# Mutating a helical minibinder against a YCII-related protein

The surface covered by this binder was a group of β-strands and neighbouring loops on a YCII-related domain-containing protein from Brevundimonas. It offered aromatic and aliphatic side chains alongside polar and charged ones. All structures and outcomes described here came from computational prediction, and none was confirmed by experiment.

Target sequence: MKTYFCFIESDVMGTPHVEPLMAQTDAEALAEAAALLRTHASGIAAHVLCGEDRIGTVRPPTRPDAEPDETIPV

Starting binder, 73 residues: SKYIREFLQKLSREAGRPDFTEAKGERVYEDFVREKRKEGISERTIRMDRAMLLQMIKAVRVYWRDYRARHNN

A model of the two together, with the target as the first chain:
Amino acid sequence: MKTYFCFIESDVMGTPHVEPLMAQTDAEALAEAAALLRTHASGIAAHVLCGEDRIGTVRPPTRPDAEPDETIPV
Amino acid sequence: SKYIREFLQKLSREAGRPDFTEAKGERVYEDFVREKRKEGISERTIRMDRAMLLQMIKAVRVYWRDYRARHNN
Repeated sequence: MKTYFCFIESDVMGTPHVEPLMAQTDAEALAEAAALLRTHASGIAAHVLCGEDRIGTVRPPTRPDAEPDETIPV
Repeated sequence: SKYIREFLQKLSREAGRPDFTEAKGERVYEDFVREKRKEGISERTIRMDRAMLLQMIKAVRVYWRDYRARHNN
């Protein structure tokens, strides 16, 4: 069984936050890492590893513009 | 499990040291288990199989190797 690990790199902390992921594929792992990154305010990158393999890195958008969908009335 | 996450944080901190080795990673795990047993936590609750442990150790070593490459020219 593959176990993916997510390392949240911080620009203020010297040690990353590390989480094992529930994902079973590379694509799922990257998606889960993106979600995890959003919960860490100081996180500048989420690095996904599986054993010795570097699966990928997710970074926050350069310009946050996550305006809510217009389908949400007042 | 919360113990796996706690161990991973400890392991990652130790793996940031330049003299870290796989054997030292296994020592970190055995010390972690011993500490939790003194707290009254069942060994079955905190033990993981060796293959999982080795995967964790390899991953933290790769992370720090890559981290240093990104931040040290």

Helix 3 of the binder made most of the initial contacts. Its M56, A59, V60 and Y63 covered target F5 and F7, while its D66 and R70 formed salt bridges with target R54 and E9, respectively. From helix 1, L8 rested against target F5, V18 and P20.

Each mutant was built on the best design so far, called the baseline, and compared with it. All mutations were in the binder.

## 1. G16K and A59S

Relative to the starting baseline, G16K and A59S together made a better predicted binder. In helix 1, G16 had lacked a stable contact, whereas K16 hydrogen-bonded to target T15. In helix 3, S59 kept alanine's packing against target F5 and F7, reached L49, and made two hydrogen bonds to the backbone of G51, one through its own backbone. Serine adds a hydroxyl with little extra bulk, which may suit a spot where aromatic rings meet accessible backbone.

Meanwhile, binder R5 lost its packing and salt bridge with target E19, and binder L8 left target F5. This mutant alone could not divide the credit between the mutations, and both were carried forward.

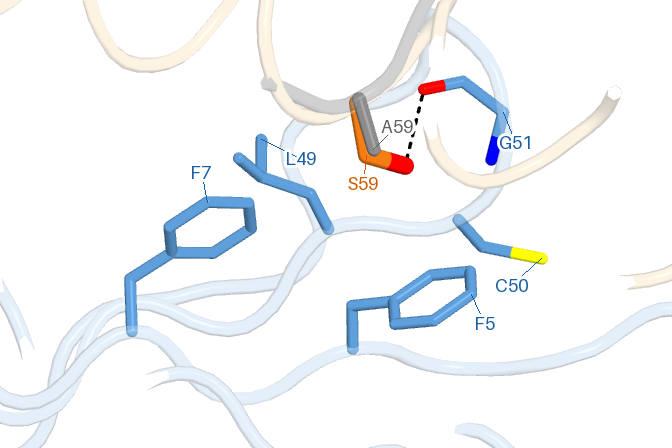
A59S is shown with the old side chain in gray, the new one in orange, and target F5, F7, L49, C50 and G51 in blue. Each close-up shows one of several predicted models, with close polar atoms joined by dashes; the text goes by what most predictions agree on, which may be fewer bonds.

## 2. S59A

Predicted affinity after S59A was reduced. Alanine still touched target F5 and F7 but gave up L49 and both hydrogen bonds to G51. Neighbouring binder K58 also lost contact with target G51 and E52. Because K16 remained, this reversion isolated a contribution from serine, probably through its bonds to the target backbone. S59 stayed.

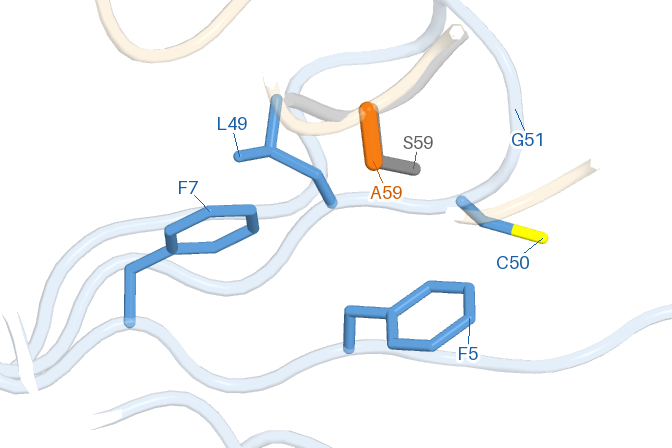
S59A is shown beside target F5, F7, L49, C50 and G51.

## 3. D66E

Predicted affinity for the D66E mutant stayed about the same. The longer acid on helix 3 preserved the salt bridge to target R54 and added packing against it, while binder S59 lost touch with target L49. Either acid could apparently reach the flexible arginine, and the baseline kept D66.

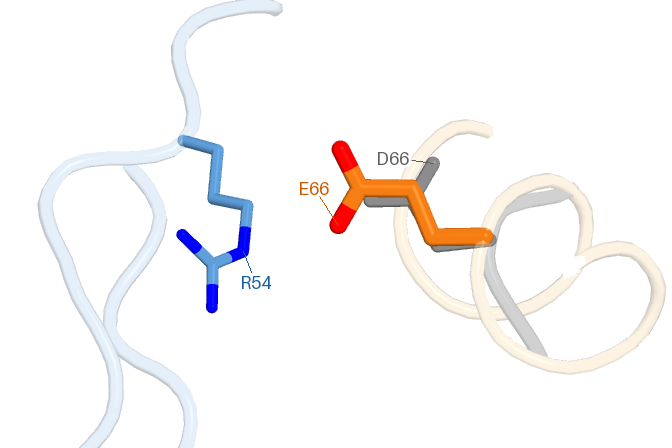
D66E is shown with target R54.

## 4. S59D

Compared with the baseline, S59D made a far poorer predicted binder. The mutant could not be placed reliably on the target, so there were no new contacts to interpret. Serine had sat against target F5, F7 and L49 while bonding to G51. A carboxylate would probably be costly to bury there, and it cannot donate a hydrogen bond as a hydroxyl can. The mutation was dropped.

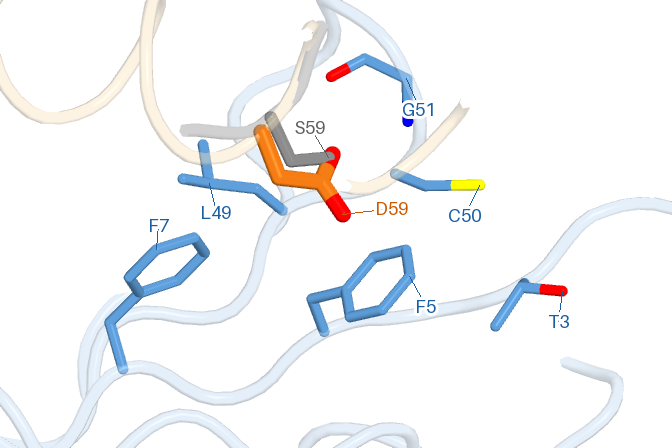
S59D is laid onto the baseline pose, with target T3, F5, F7, L49, C50 and G51.

## 5. V62E

Modelled affinity after V62E was essentially unchanged. Glutamate on helix 3 retained valine's contacts with target L49 and E52 and added packing and a salt bridge with R54, while binder S59 lost its contact with target L49. An added salt bridge need not bring a net gain: the cost of shedding water, or the nearby negative charge of target E52, may have offset it. V62 remained.

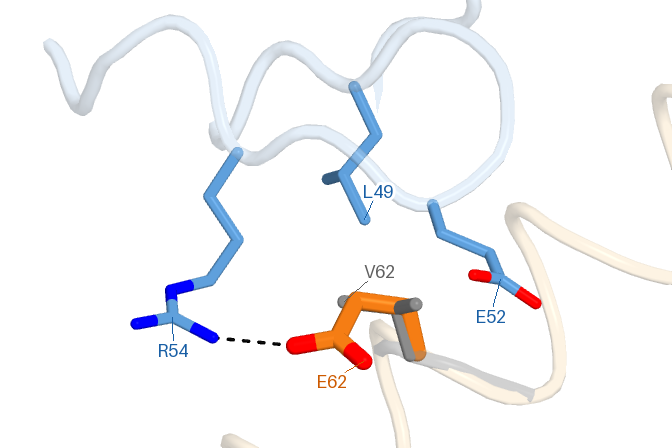
V62E is shown with target L49, E52 and R54.

## 6. N73Q

Predicted affinity for the N73Q mutant went up. This residue sat in the loop at the binder's C-terminus, where neither asparagine nor the longer glutamine made a lasting contact with the target. The contacts therefore did not explain the gain. Q73 joined the baseline.

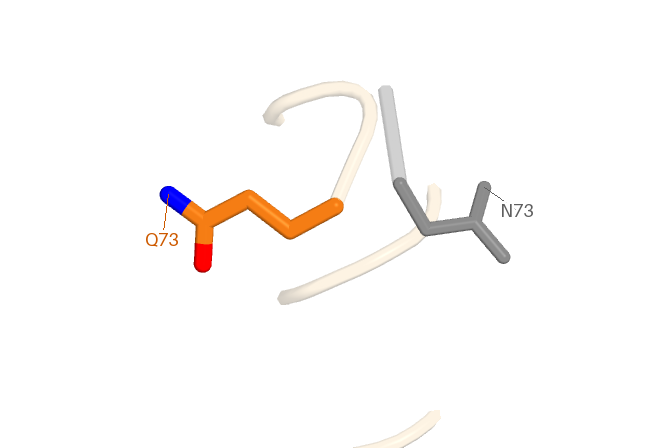
N73Q is shown with no target residue near enough to draw.

## 7. D66E

Relative to the baseline now carrying Q73, D66E made a roughly equivalent predicted binder. Both acids lay against target R54 and formed a salt bridge with it. A close approach between two positive residues, binder R65 and target R54, disappeared without evident benefit. D66 was again retained.

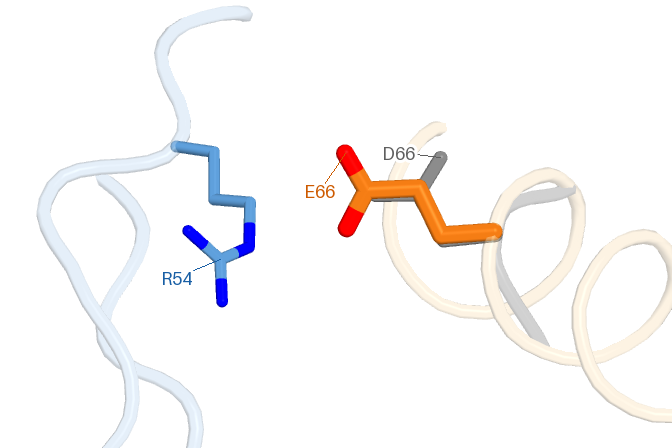
D66E is shown next to target R54.

## 8. V62D and R70I

Computed affinity after V62D and R70I was sharply reduced, and no trustworthy pose emerged. In the baseline's helix 3, V62 had touched target E52 and R54, and R70 had paired with target E9. Isoleucine could not supply that salt bridge, while aspartate, a poor helix former, may have brought negative charge too near target E52. The earlier tolerance of V62E suggested that charge at 62 was not the whole story, but neither mutation was tested alone. Both were discarded.

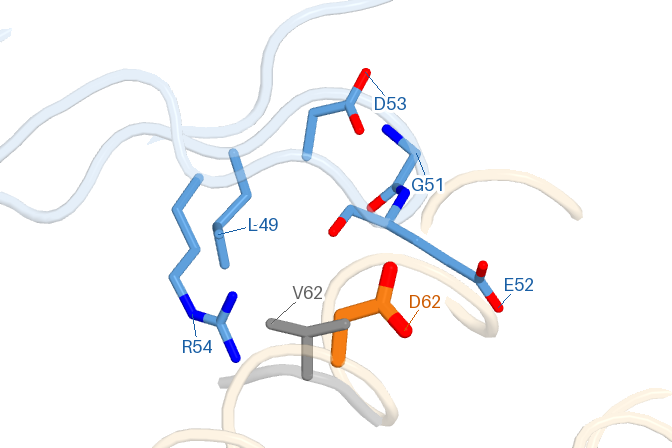
V62D is laid onto the baseline pose, with target L49, G51, E52, D53 and R54.

## 9. L8F

Predicted affinity for the L8F mutant rose. In this baseline, leucine on helix 1 had reached only target V18, whereas phenylalanine touched F7, T15, P16 and V18. The broad ring plausibly covered more of this largely nonpolar surface. Elsewhere, binder S59 lost its packing against target F5 and L49, and binder R65 moved away from target R54. F8 was carried forward.

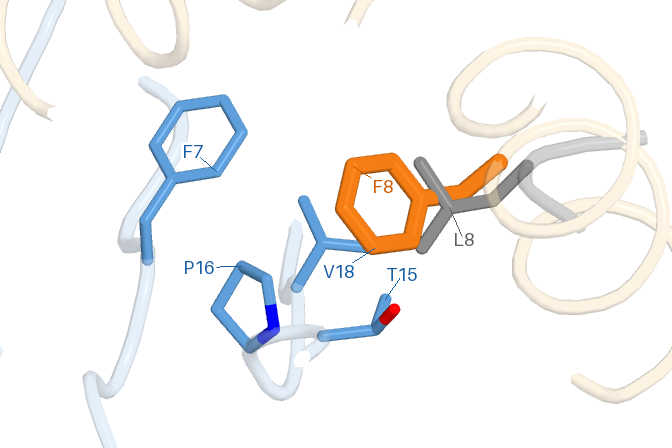
L8F is shown with target F7, T15, P16 and V18.

## 10. F8M

Against the baseline, F8M made a poorer predicted binder. Methionine kept only target V18 from the ring's contacts, and binder K16 lost its hydrogen bond to target T15. Binder S59 regained target F5 and L49, and binder R65 again approached target R54, much as with leucine. A flexible hydrophobic chain seemed an incomplete substitute for a flat ring, and F8 stayed.

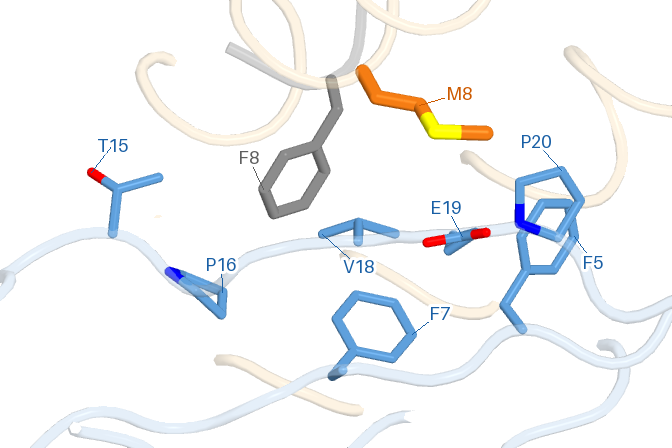
F8M is shown with target F5, F7, T15, P16, V18, E19 and P20.

## 11. M56Q and V62Q

Expected affinity after M56Q and V62Q was reduced. On helix 3, Q56 still lay against target F5, and Q62 kept target L49 and E52 but lost R54. Binder S59 regained target F5. Replacing two hydrophobic side chains with amides may have made their burial less favorable, though the loss could not be assigned to either one. Neither was kept.

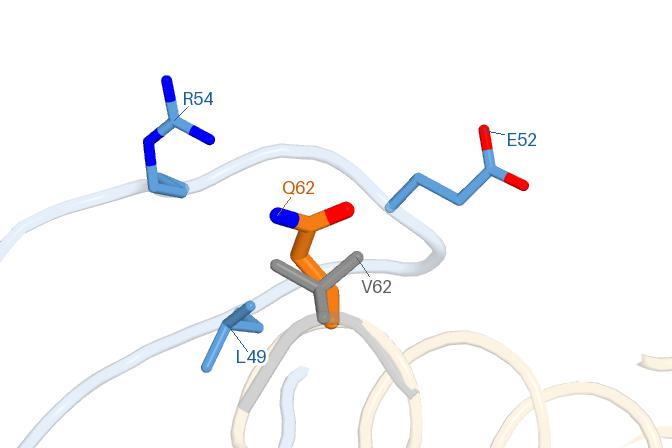
V62Q is shown with target L49, E52 and R54.

## 12. D66A

Predicted affinity for the D66A mutant held about level. Alanine lost the salt bridge and only grazed target R54, while binder S59 picked up target L49. Together with the D66E results, this suggested that the bridge contributed little overall, as is common for ion pairs exposed to water. The baseline was unchanged.

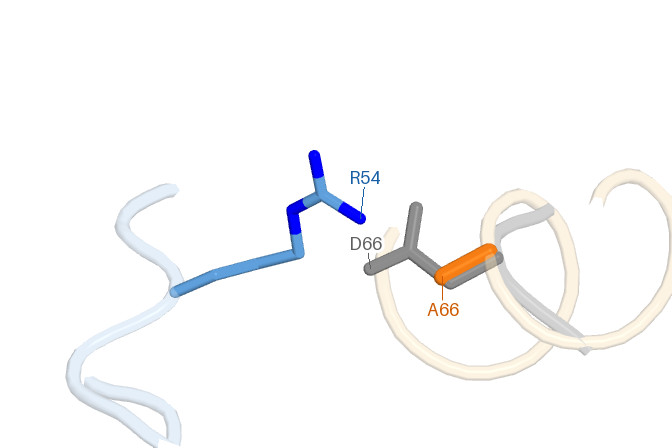
D66A is shown with target R54.

## 13. M56N and Y67F

Relative to the baseline, M56N and Y67F made a comparable predicted binder. On helix 3, N56 preserved the contact with target F5, and F67 settled against target E9, which tyrosine had only brushed. Binder F8 moved from target F7, T15 and P16 to F5 and P20, and binder K16 gained a hydrogen bond to the backbone of target G14.

The ring at 8 thus seemed to have more than one workable placement, and position 56 accepted a polar residue, at least in this pairing. Neither mutation was adopted.

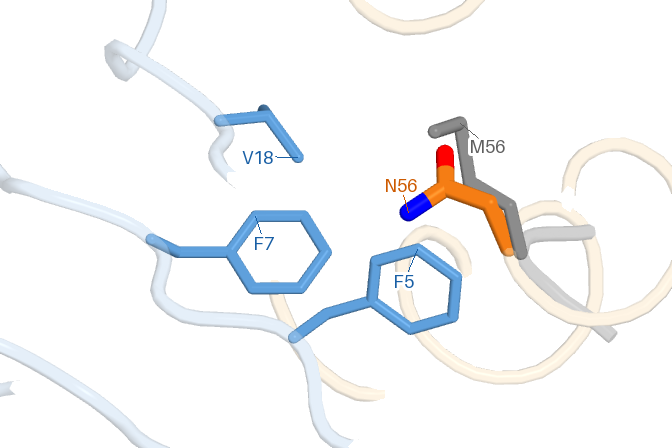
M56N is shown with target F5, F7 and V18.

## 14. S59W

Modelled affinity after S59W was greatly reduced, and the mutant had no dependable placement on the target. Serine had fitted against target F7 while bonding to the backbone of G51. Tryptophan was probably too bulky to let helix 3 approach so closely, even with aromatic neighbours available. S59 was retained.

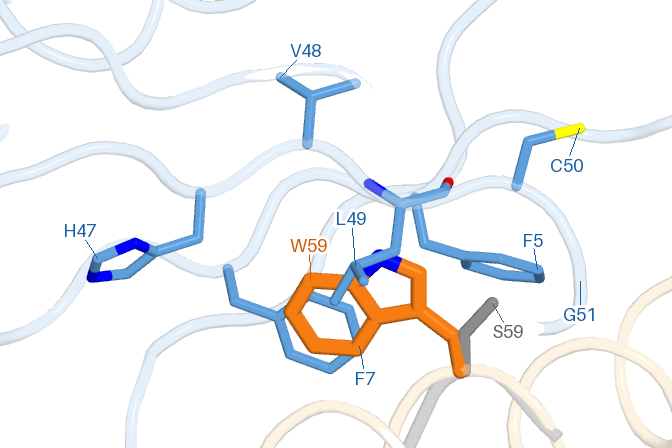
S59W is laid onto the baseline pose, with target F5, F7, H47, V48, L49, C50 and G51.

## 15. F8K and Q55R

Predicted affinity for the mutant carrying F8K and Q55R fell steeply, and the binder shifted on the target. K8 left the ring's partners, target F7, T15, P16 and V18, to touch P20 and hydrogen-bond to the backbone of L21. On helix 3, Q55 had bonded to the backbone of target M1 and T3, but R55 made only glancing contact with target G51.

In the new pose, binder L11 met target F5, and binder S12 and A15 met target V18. Binder K16, E22 and M52 parted from target T15, E52 and F5, respectively. Putting a charge on a nonpolar patch and removing backbone hydrogen bonds were both plausible causes, which this pair could not separate. Both mutations were dropped.

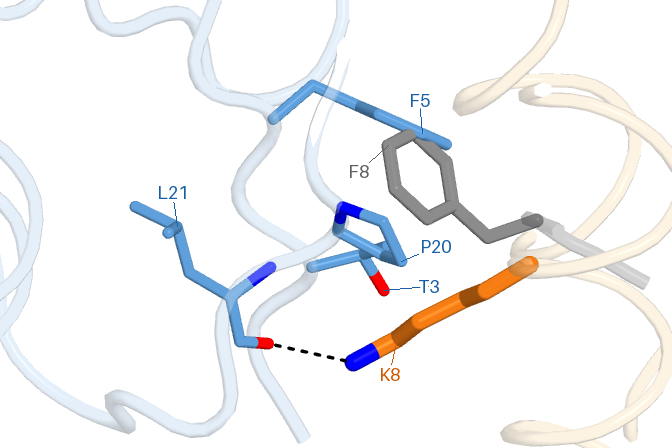
F8K is shown with the old binder laid onto the new pose, beside target T3, F5, P20 and L21.

## 16. R5W

Compared with the baseline, R5W made an about equally good predicted binder. On helix 1, arginine had scarcely reached target H17, and tryptophan found no consistent partner. Binder R65 drew near target R54 again. Position 5 appeared peripheral in this baseline, which kept R5.

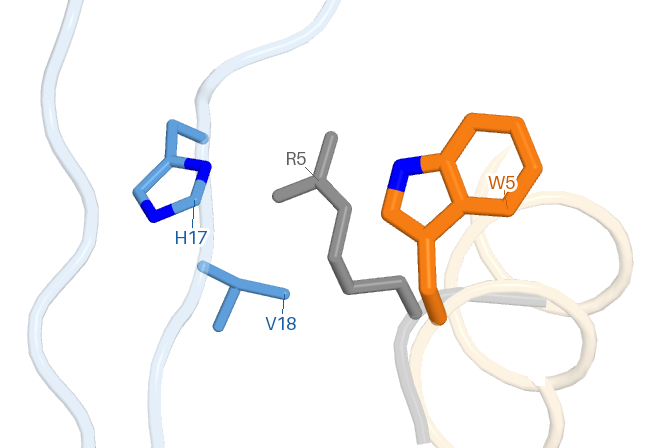
R5W is shown with target H17 and V18.

## 17. M48I

Computed affinity after M48I was about unchanged. Neither side chain at this helix 3 position engaged the target steadily, which probably explained why the hydrophobic swap mattered little. M48 stayed.

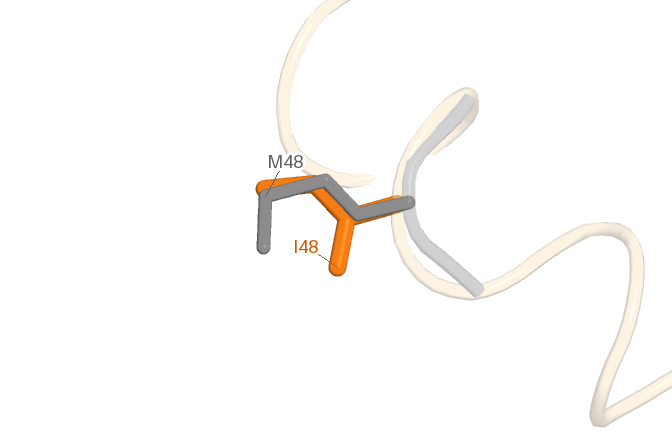
M48I is shown with no target residue close enough to draw.

## What the predictions favor

The best design carried L8F, G16K, A59S and N73Q, and was predicted to bind far better than the start, with a confidently modelled interface.

Final sequence: SKYIREFFQKLSREAKRPDFTEAKGERVYEDFVREKRKEGISERTIRMDRAMLLQMIKSVRVYWRDYRARHNQ

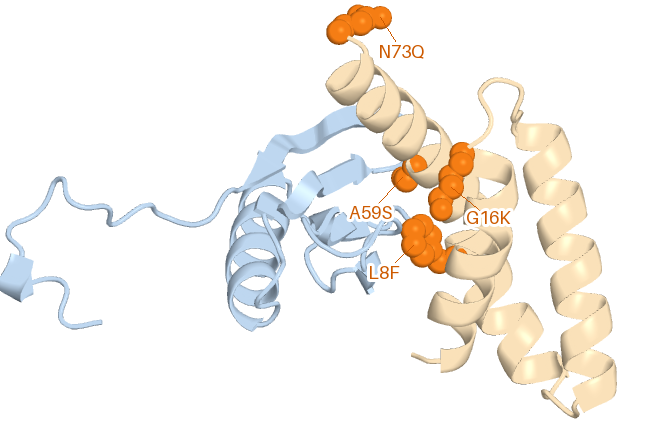
The whole final complex is shown with the target in pale blue, the binder in pale orange, and side chains that differ from the start as orange spheres.

The predictions favor a small hydrogen-bonding side chain at binder position 59, beside target F7 and the G51 backbone, where serine outperformed alanine. At position 8 they favor an aromatic ring near target V18, with phenylalanine ahead of leucine and methionine. Q73 was also favored for reasons the contacts did not reveal, while the separate value of K16 remained unknown.

Binder M52, M56, V60, V62, Y63 and W64 supplied the surrounding hydrophobic packing, although most were never varied. Binder Q55, bonded to the target backbone, and R70, paired with target E9, seem prudent to preserve, though each was changed only alongside another mutation. Positions 5, 48 and 66 tolerated the substitutions tried, and an extra salt bridge from 62 brought no predicted gain.

Above all, the predictions argue against negative charge or bulk at 59 and against giving up the ring at 8. They also disfavor the pairings V62D with R70I, F8K with Q55R and, less severely, M56Q with V62Q.